# Fitting a minibinder to the charged helices of a chemoreceptor zinc-binding domain

The chemical problem at this site was how to pack against a surface crowded with charge. The target, a bacterial chemoreceptor zinc-binding domain-containing protein, presented helices on which arginines, lysines and carboxylates were interspersed with hydrophobic side chains. Covering a charged group costs it some of its water, and a neighbor of either sign is never far away.

Target sequence: MWGSAMTLDFALARSKHLDWKRNLRYFLEGRLTLTEAQAISHKDCELGKWLYAEGLKKYRHLSNMSELEQTHVELHAIVRRVMQMKHAGDETGAKQEFSKLGPVSDRIIQLLKDVEQSYEQSRSPQ

Starting binder, a 94-residue minibinder: QDVRLGRFTRIDDLLDAADRIHRLAMRGRISERRLRQAQRALAQALGEFERRLPADEQFKLDEAADIPRFIRPLEPDKLARRARLGIPDDDADQ

The two are predicted to dock like this:
């Protein structure tokens, strides 16, 4: 049916992003312990790795990819600040900073949807 | 109408339900029809919490809302692909 042609799984990418966001919240609430290795690996780095290794290779001609990359960089900056505040014992500040992830996360998810739609439209002229 | 749509008395219980539905969808263990039904139930419960939740817990509403808004069932071909690659489940509470 599908031979060797494969599409990127945007639904999985959105799901993995949401899993990362939930784990960061659990970390802030003391319900999950993040080790140094887990903090360095970042859920955003997993999305970034997927994006750079496969997404941009297959979709780099789409204008939304630059904004997705830039928004992903912004997400990393907020995550780093949340972890710095938690490390410093500022739980209230860490939670307030975490709340800023909402709009940025929504933007990443929307950009992934937009890229998916543009890619599907460019692939099927039939 | 007081509690039938609000069977979740705590936002954390709603989040746990959303997480379970999310995991089922990622594993292809829930039909599209049942997923849509669960997502509608989550959306209704979110509406009741939005009117009653303390301000410092509002971010939990945002996270729970992501499930009915963005999650789709995995297609059969994508599930077979994950099985061939040997990608393990990262959810131990299955």
């Amino acid at each position: 049916m599908w031979g060797s042609a494969m599409t990127l799984d945007f639904a999985l990418a959105r799901s993995k992003h949401l899993d990362w966001k939930r784990n960061l919240r659990y970390f802030l609430e003391g319900r999950l312990t993040l080790t140094e290795a887990q903090a360095i690996s970042h859920k955003d780095c997993e999305l970034g790795k997927w994006l750079y290794a496969e997404g941009l290779k297959k979709y780099r001609h789409l204008s939304n990819m630059s904004e997705l990359e830039q928004t992903h960089v912004e997400l990393h900056a907020i995550v780093r600040r949340v972890m710095q505040m938690k490390h410093a014992g500022d739980e209230t500040g860490a939670k307030q900073e975490f709340s800023k992830l909402g709009p940025v996360s929504d933007r990443i998810i929307q950009l992934l949807k937009d890229v998916e739609q543009s890619y599907e439209q460019s692939r099927s002229p039939q | 109408q007081d509690v039938r749509l609000g069977r979740f008395t705590r936002i954390d219980d709603l989040l746990d339900a959303a997480d379970r539905i999310h995991r089922l969808a990622m594993r292809g263990r829930i039909s599209e029809r049942r997923l849509r039904q669960a997502q509608r139930a989550l959306a209704q419960a979110l509406g009741e919490f939005e009117r009653r939740l303390p301000a410092d817990e509002q971010f939990k509403l945002d996270e729970a809302a992501d499930i009915p808004r963005f999650i789709r069932p995995l297609e059969p071909d994508k599930l077979a692909r994950r099985a061939r690659l040997g990608i393990p489940d990262d959810d131990a509470d299955q």

The structures were computed rather than measured, so read every effect on binding as a prediction. Each candidate carried one mutation and was compared with the current lead, initially the starting binder.

## Helix 1 and the loops

Introducing L15->Y into the binder sharply lowered its predicted affinity. In helix 1, the leucine had packed against the target's R25, whereas the tyrosine candidate could not be placed reliably on the target. The larger, more rigid side chain may not have fitted beside that arginine.

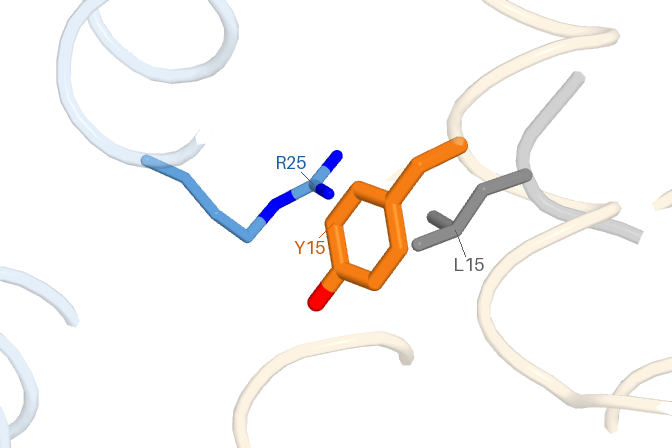
L15->Y near the target's R25, with the old side chain in gray, the new one in orange and target residues in blue. The close-ups each come from a single predicted structure, whose polar contacts are dashed; the discussion ignores those that don't recur across predictions.

Introduced into the binder, L74->F gave a predicted affinity that was essentially conserved. This loop leucine had only grazed the target's D9, and the phenylalanine found no lasting partner, although the binder shifted. Extra hydrophobic area presumably had little to offer where nothing packed against it, and the lead stayed as it was.

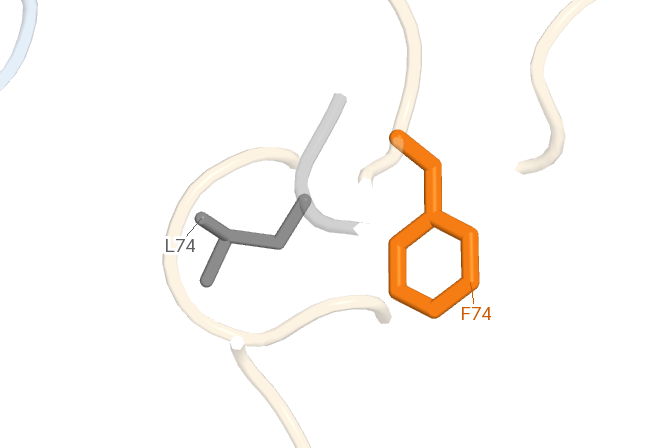
L74->F, with no target residue near enough to be drawn.

The mutation D56->K seemed to hurt binding badly in the model. The binder's loop aspartate had no persistent target contact, yet reversing its charge left no dependable complex. The contacts did not explain this, though a change in the loop's shape or the overall electrostatics was possible.

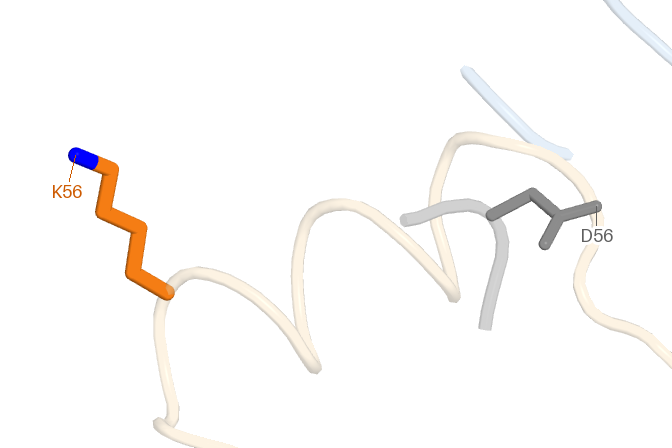
D56->K, with no target residue within drawing range.

## The C-terminal end of helix 3

Putting P73->Q into the binder raised its predicted affinity. The proline in helix 3 had made no regular contact, while glutamine hydrogen-bonded to the target's R14 and packed against K113. A neutral amide can approach such basic residues without repulsion.

The binder also moved: its F70 left the target's I109 for R14 and S15, its F59 reached K95, and its H22 lost a hydrogen bond to R22. The benefit could therefore have come from the new seating as well as the glutamine. This candidate became the current lead.

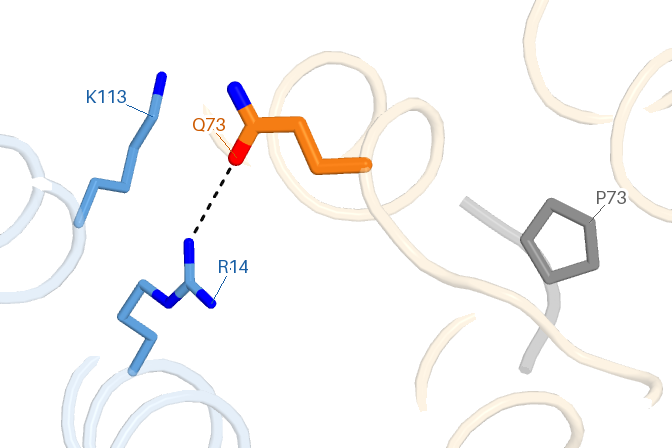
P73->Q beside the target's R14 and K113.

With Q73->A, the modelled affinity was severely compromised. Alanine reached neither R14 nor K113 on the target, and in the shifted pose the binder's M26 lost its packing on S15. Contacts gained elsewhere, including a salt bridge from the binder's E75 to R14, did not compensate. Simply replacing the proline was apparently not enough.

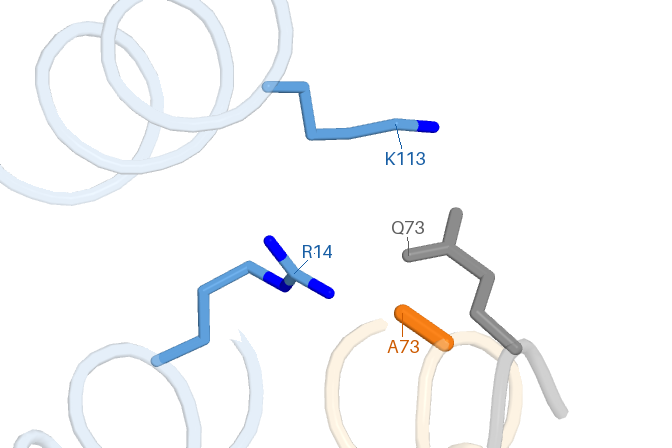
Q73->A with the target's R14 and K113.

Q73->W appeared to hurt predicted binding. The tryptophan packed on the target's I109, giving up both of the glutamine's partners, and the binder shifted so that its F70 also returned to I109. A large hydrophobic ring seemed a poorer match for this basic edge than the amide.

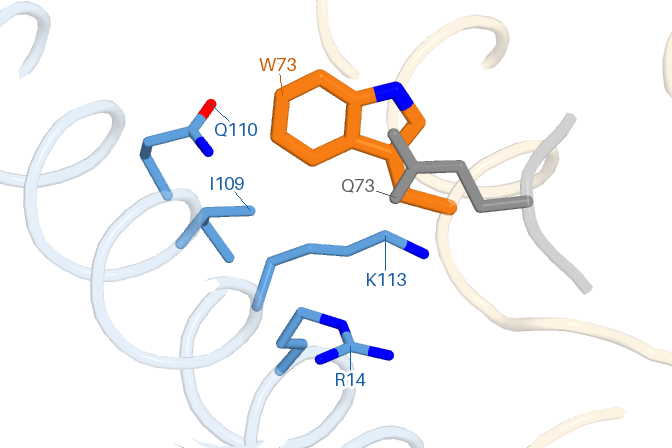
Q73->W among the target's R14, I109, Q110 and K113.

Introducing Q73->T kept the predicted affinity about level. Threonine retained the packing against the target's K113 without the hydrogen bond to R14. Since glutamine and threonine both touched K113, while proline, alanine and tryptophan did not, that packing looked more relevant than the hydrogen bond. The lead kept Q73.

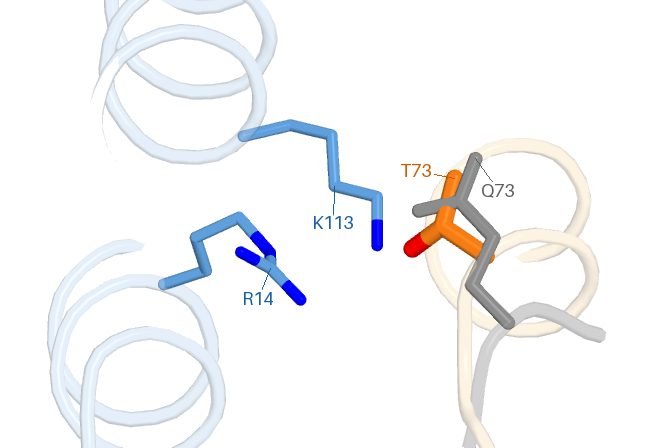
Q73->T next to the target's R14 and K113.

## Helix 4 and the N-terminal part of helix 3

Placed in the binder, R82->M gave much the same computed affinity. The helix 4 arginine had packed on the target's L8, and methionine packed on L12 in a shifted pose. The binder's K78 gained a salt bridge to E116, while its Q73 lost the hydrogen bond to R14. These exchanges may have cancelled out, and R82 was retained.

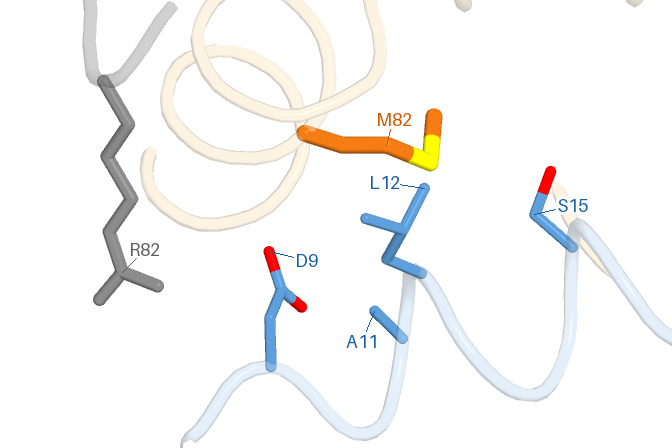
R82->M near the target's D9, A11, L12 and S15.

K60->N seemed very harmful to predicted binding. The helix 3 lysine had lain against the target's R25 and formed a salt bridge with E29, but with asparagine no convincing pose emerged. Lysine supplies a hydrocarbon stem and a positive tip, and a short neutral amide probably could replace neither.

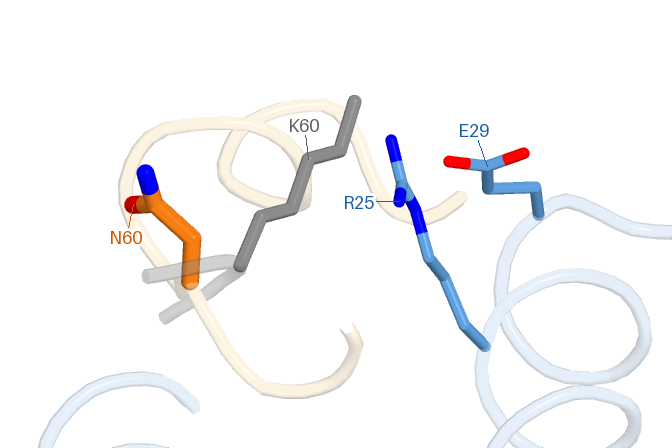
K60->N with the target's R25 and E29.

Introducing D62->A increased the binder's predicted affinity. The helix 3 aspartate had formed a salt bridge with the target's K21 and packed on G102, but it also sat near the like-charged D106. Alanine packed on S99 as the binder shifted.

In that pose, the binder's E63 gained a backbone hydrogen bond with K21 and packing on F98, and its D56 gained a backbone hydrogen bond with K95. Its D66 was no longer in an unfavorable pairing with D106, though its Q73 lost the bond to R14. I would infer that less repulsion and a better fit outweighed the lost salt bridge. The current lead now carried Q73 and A62.

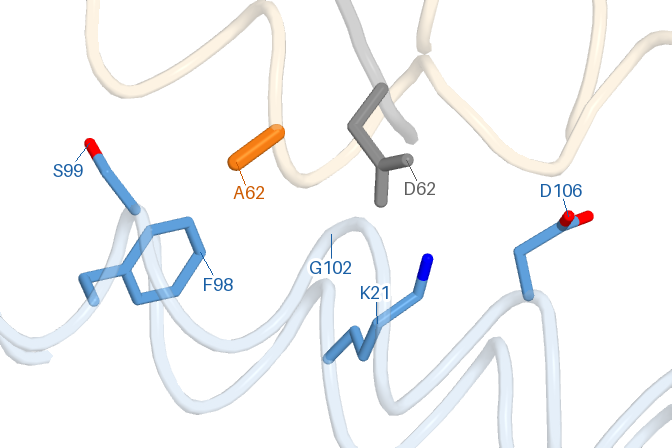
D62->A among the target's K21, F98, S99, G102 and D106.

## Helix 1 opposite the target's D19 and R22

Introduced into this lead, R23->K gave an improved predicted affinity. The binder's arginine had sat near the target's R22 with no offsetting salt bridge. Lysine was still close to R22 but also paired with the target's D19, perhaps because its compact tip fitted more easily between the opposite charges.

Elsewhere, the binder's E63 gained packing on R22, its D66 packed on S105, and its Q73 recovered the hydrogen bond to R14. K23 joined A62 and Q73 in the current lead.

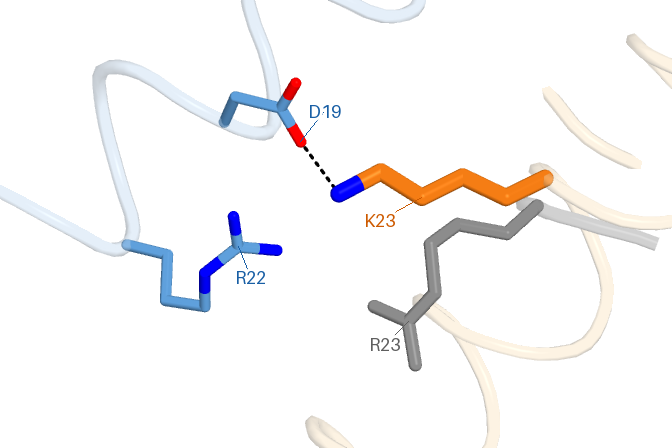
R23->K beside the target's D19 and R22.

## The middle of helix 3

E63->Q appeared to damage modelled binding severely. The binder's glutamate had formed a salt bridge with the target's R25 and a backbone hydrogen bond with K21, while packing against K21, R22, R25 and F98. Glutamine has almost the same shape, yet it yielded no trustworthy complex. That pointed to a need for negative charge in this basic cluster.

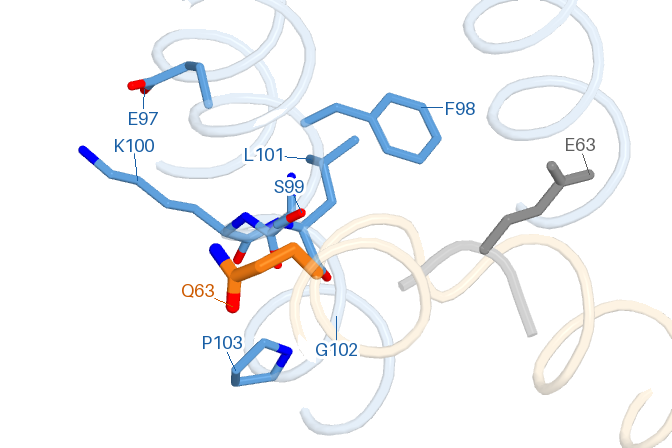
E63->Q overlaid on the lead's pose, with target residues E97 through P103.

Introducing A62->K lowered the predicted affinity. In this lead the alanine packed on the target's F98 and S99, whereas lysine packed on G102 and formed a salt bridge with D106. The binder shifted, and its E63 lost contact with K21 and R22. The new ion pair apparently did not repay the disturbance next door.

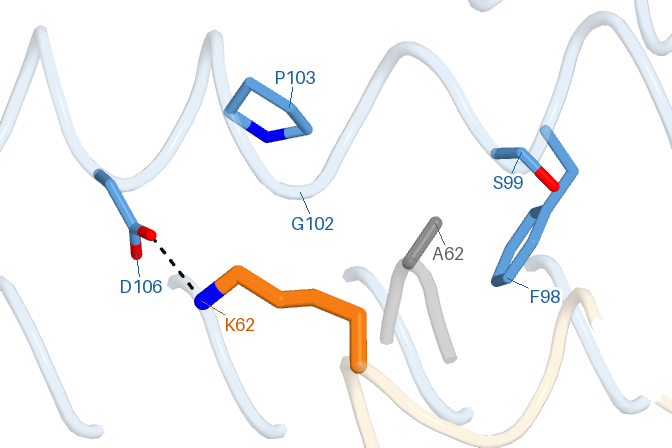
A62->K near the target's F98, S99, G102, P103 and D106.

With A62->S, the computed affinity was reduced. Serine only brushed the target's K21, F98, S99 and G102, in place of alanine's packing on F98 and S99. Its hydroxyl may have been poorly satisfied there, and serine also favors helices less. Taken with aspartate and lysine, this suggested that the position preferred something both small and nonpolar.

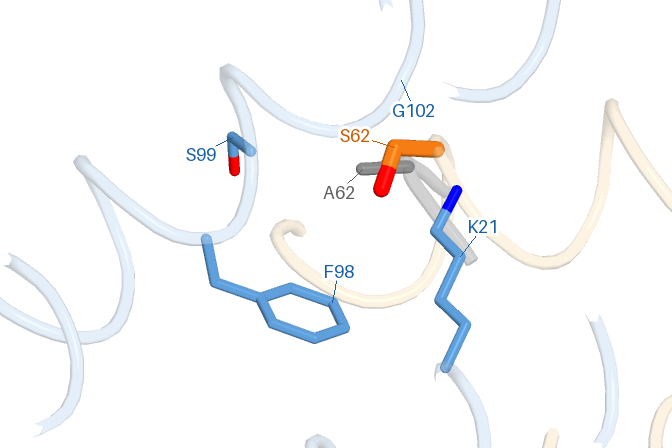
A62->S with the target's K21, F98, S99 and G102.

## Charged side chains across helices 1, 3 and 4

The binder mutation D19->N seemed to hurt predicted binding greatly. This helix 1 aspartate had formed a salt bridge with the target's R22, despite lying near the target's own D19. Asparagine held no stable contact, and the binder also lost the salt bridge from its K23 to the target's D19 and the packing of its H22 on S15. Removing a repulsion thus appeared to dismantle a useful network of alternating charges.

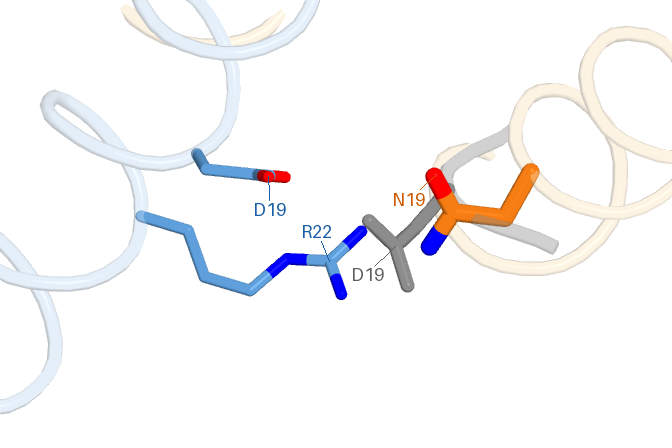
The binder's D19->N opposite the target's D19 and R22.

Introducing E63->A into the binder cut its predicted affinity drastically. Alanine lacked both the charge that had paired with the target's R25 and the length that had packed among K21, R22 and F98, and no reliable pose was found. This agreed with the glutamine result, although it could not separate charge from packing.

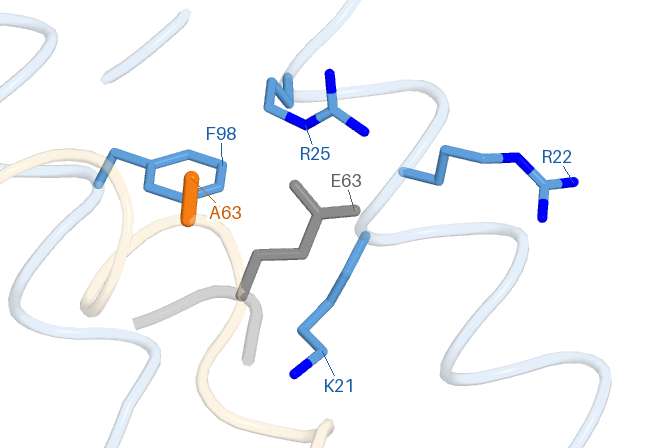
E63->A overlaid on the lead's pose, with the target's K21, R22, R25 and F98.

Introduced into the binder, R82->E gave a heavily compromised predicted affinity. By now the helix 4 arginine formed a salt bridge with the target's D9, and the glutamate candidate had no well-defined pose. Because neutral methionine had been tolerated in an earlier lead, repulsion from D9 seemed a likelier cause than the loss of arginine alone.

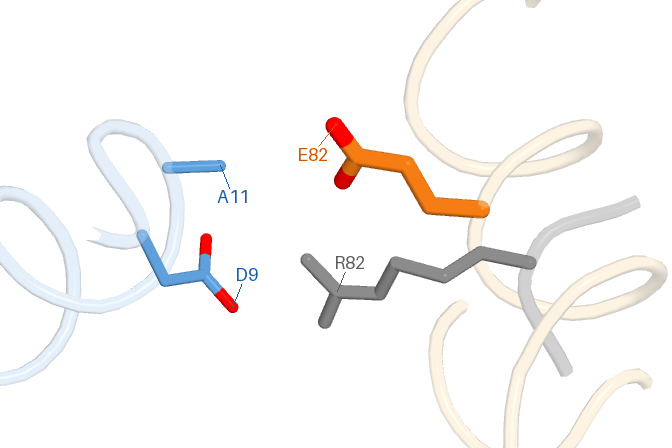
R82->E overlaid on the lead's pose, near the target's D9 and A11.

## What this target wants from a binder

The best design combined P73->Q, D62->A and R23->K. It was predicted to bind far better than the starting binder, with a confidently modelled interface.

Final sequence: QDVRLGRFTRIDDLLDAADRIHKLAMRGRISERRLRQAQRALAQALGEFERRLPADEQFKLAEAADIPRFIRQLEPDKLARRARLGIPDDDADQ

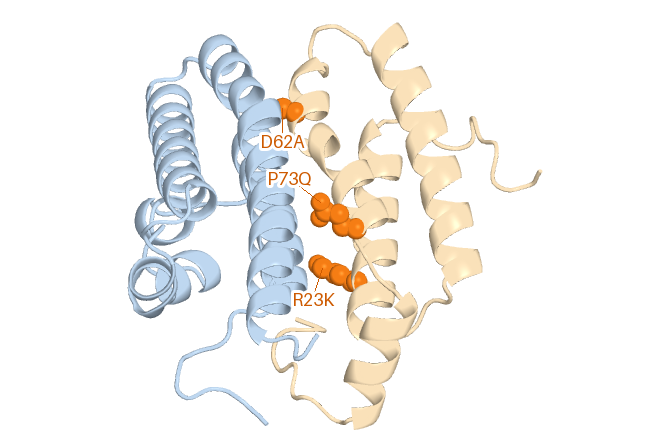
The final complex, with the target in pale blue, the binder in pale orange and the mutated side chains as orange spheres.

The predictions favored specific charge pairings. On helix 3, the binder's E63 supplied a carboxylate for the target's R25, and K60 a long positive side chain for E29. On helix 1, the binder's D19 and K23 complemented the target's R22 and D19, with lysine preferred to arginine.

Around these, the models favored a small nonpolar residue at binder position 62, against the target's F98 and S99, and glutamine or threonine at 73, against K113. The binder's F59, F70, H22 and M26 added packing, and its D66 and R69 paired with the target's K21 and D106, but none of these was tested by mutation.

The predictions argued against neutralizing the binder's D19, K60 or E63, reversing the charge at 56 or 82, placing a large aromatic at 15 or 73, trimming 73 to alanine, or putting a polar group at 62. They also favored judging each salt bridge together with its neighbors, since alanine at 62 outperformed both of the residues that formed one there.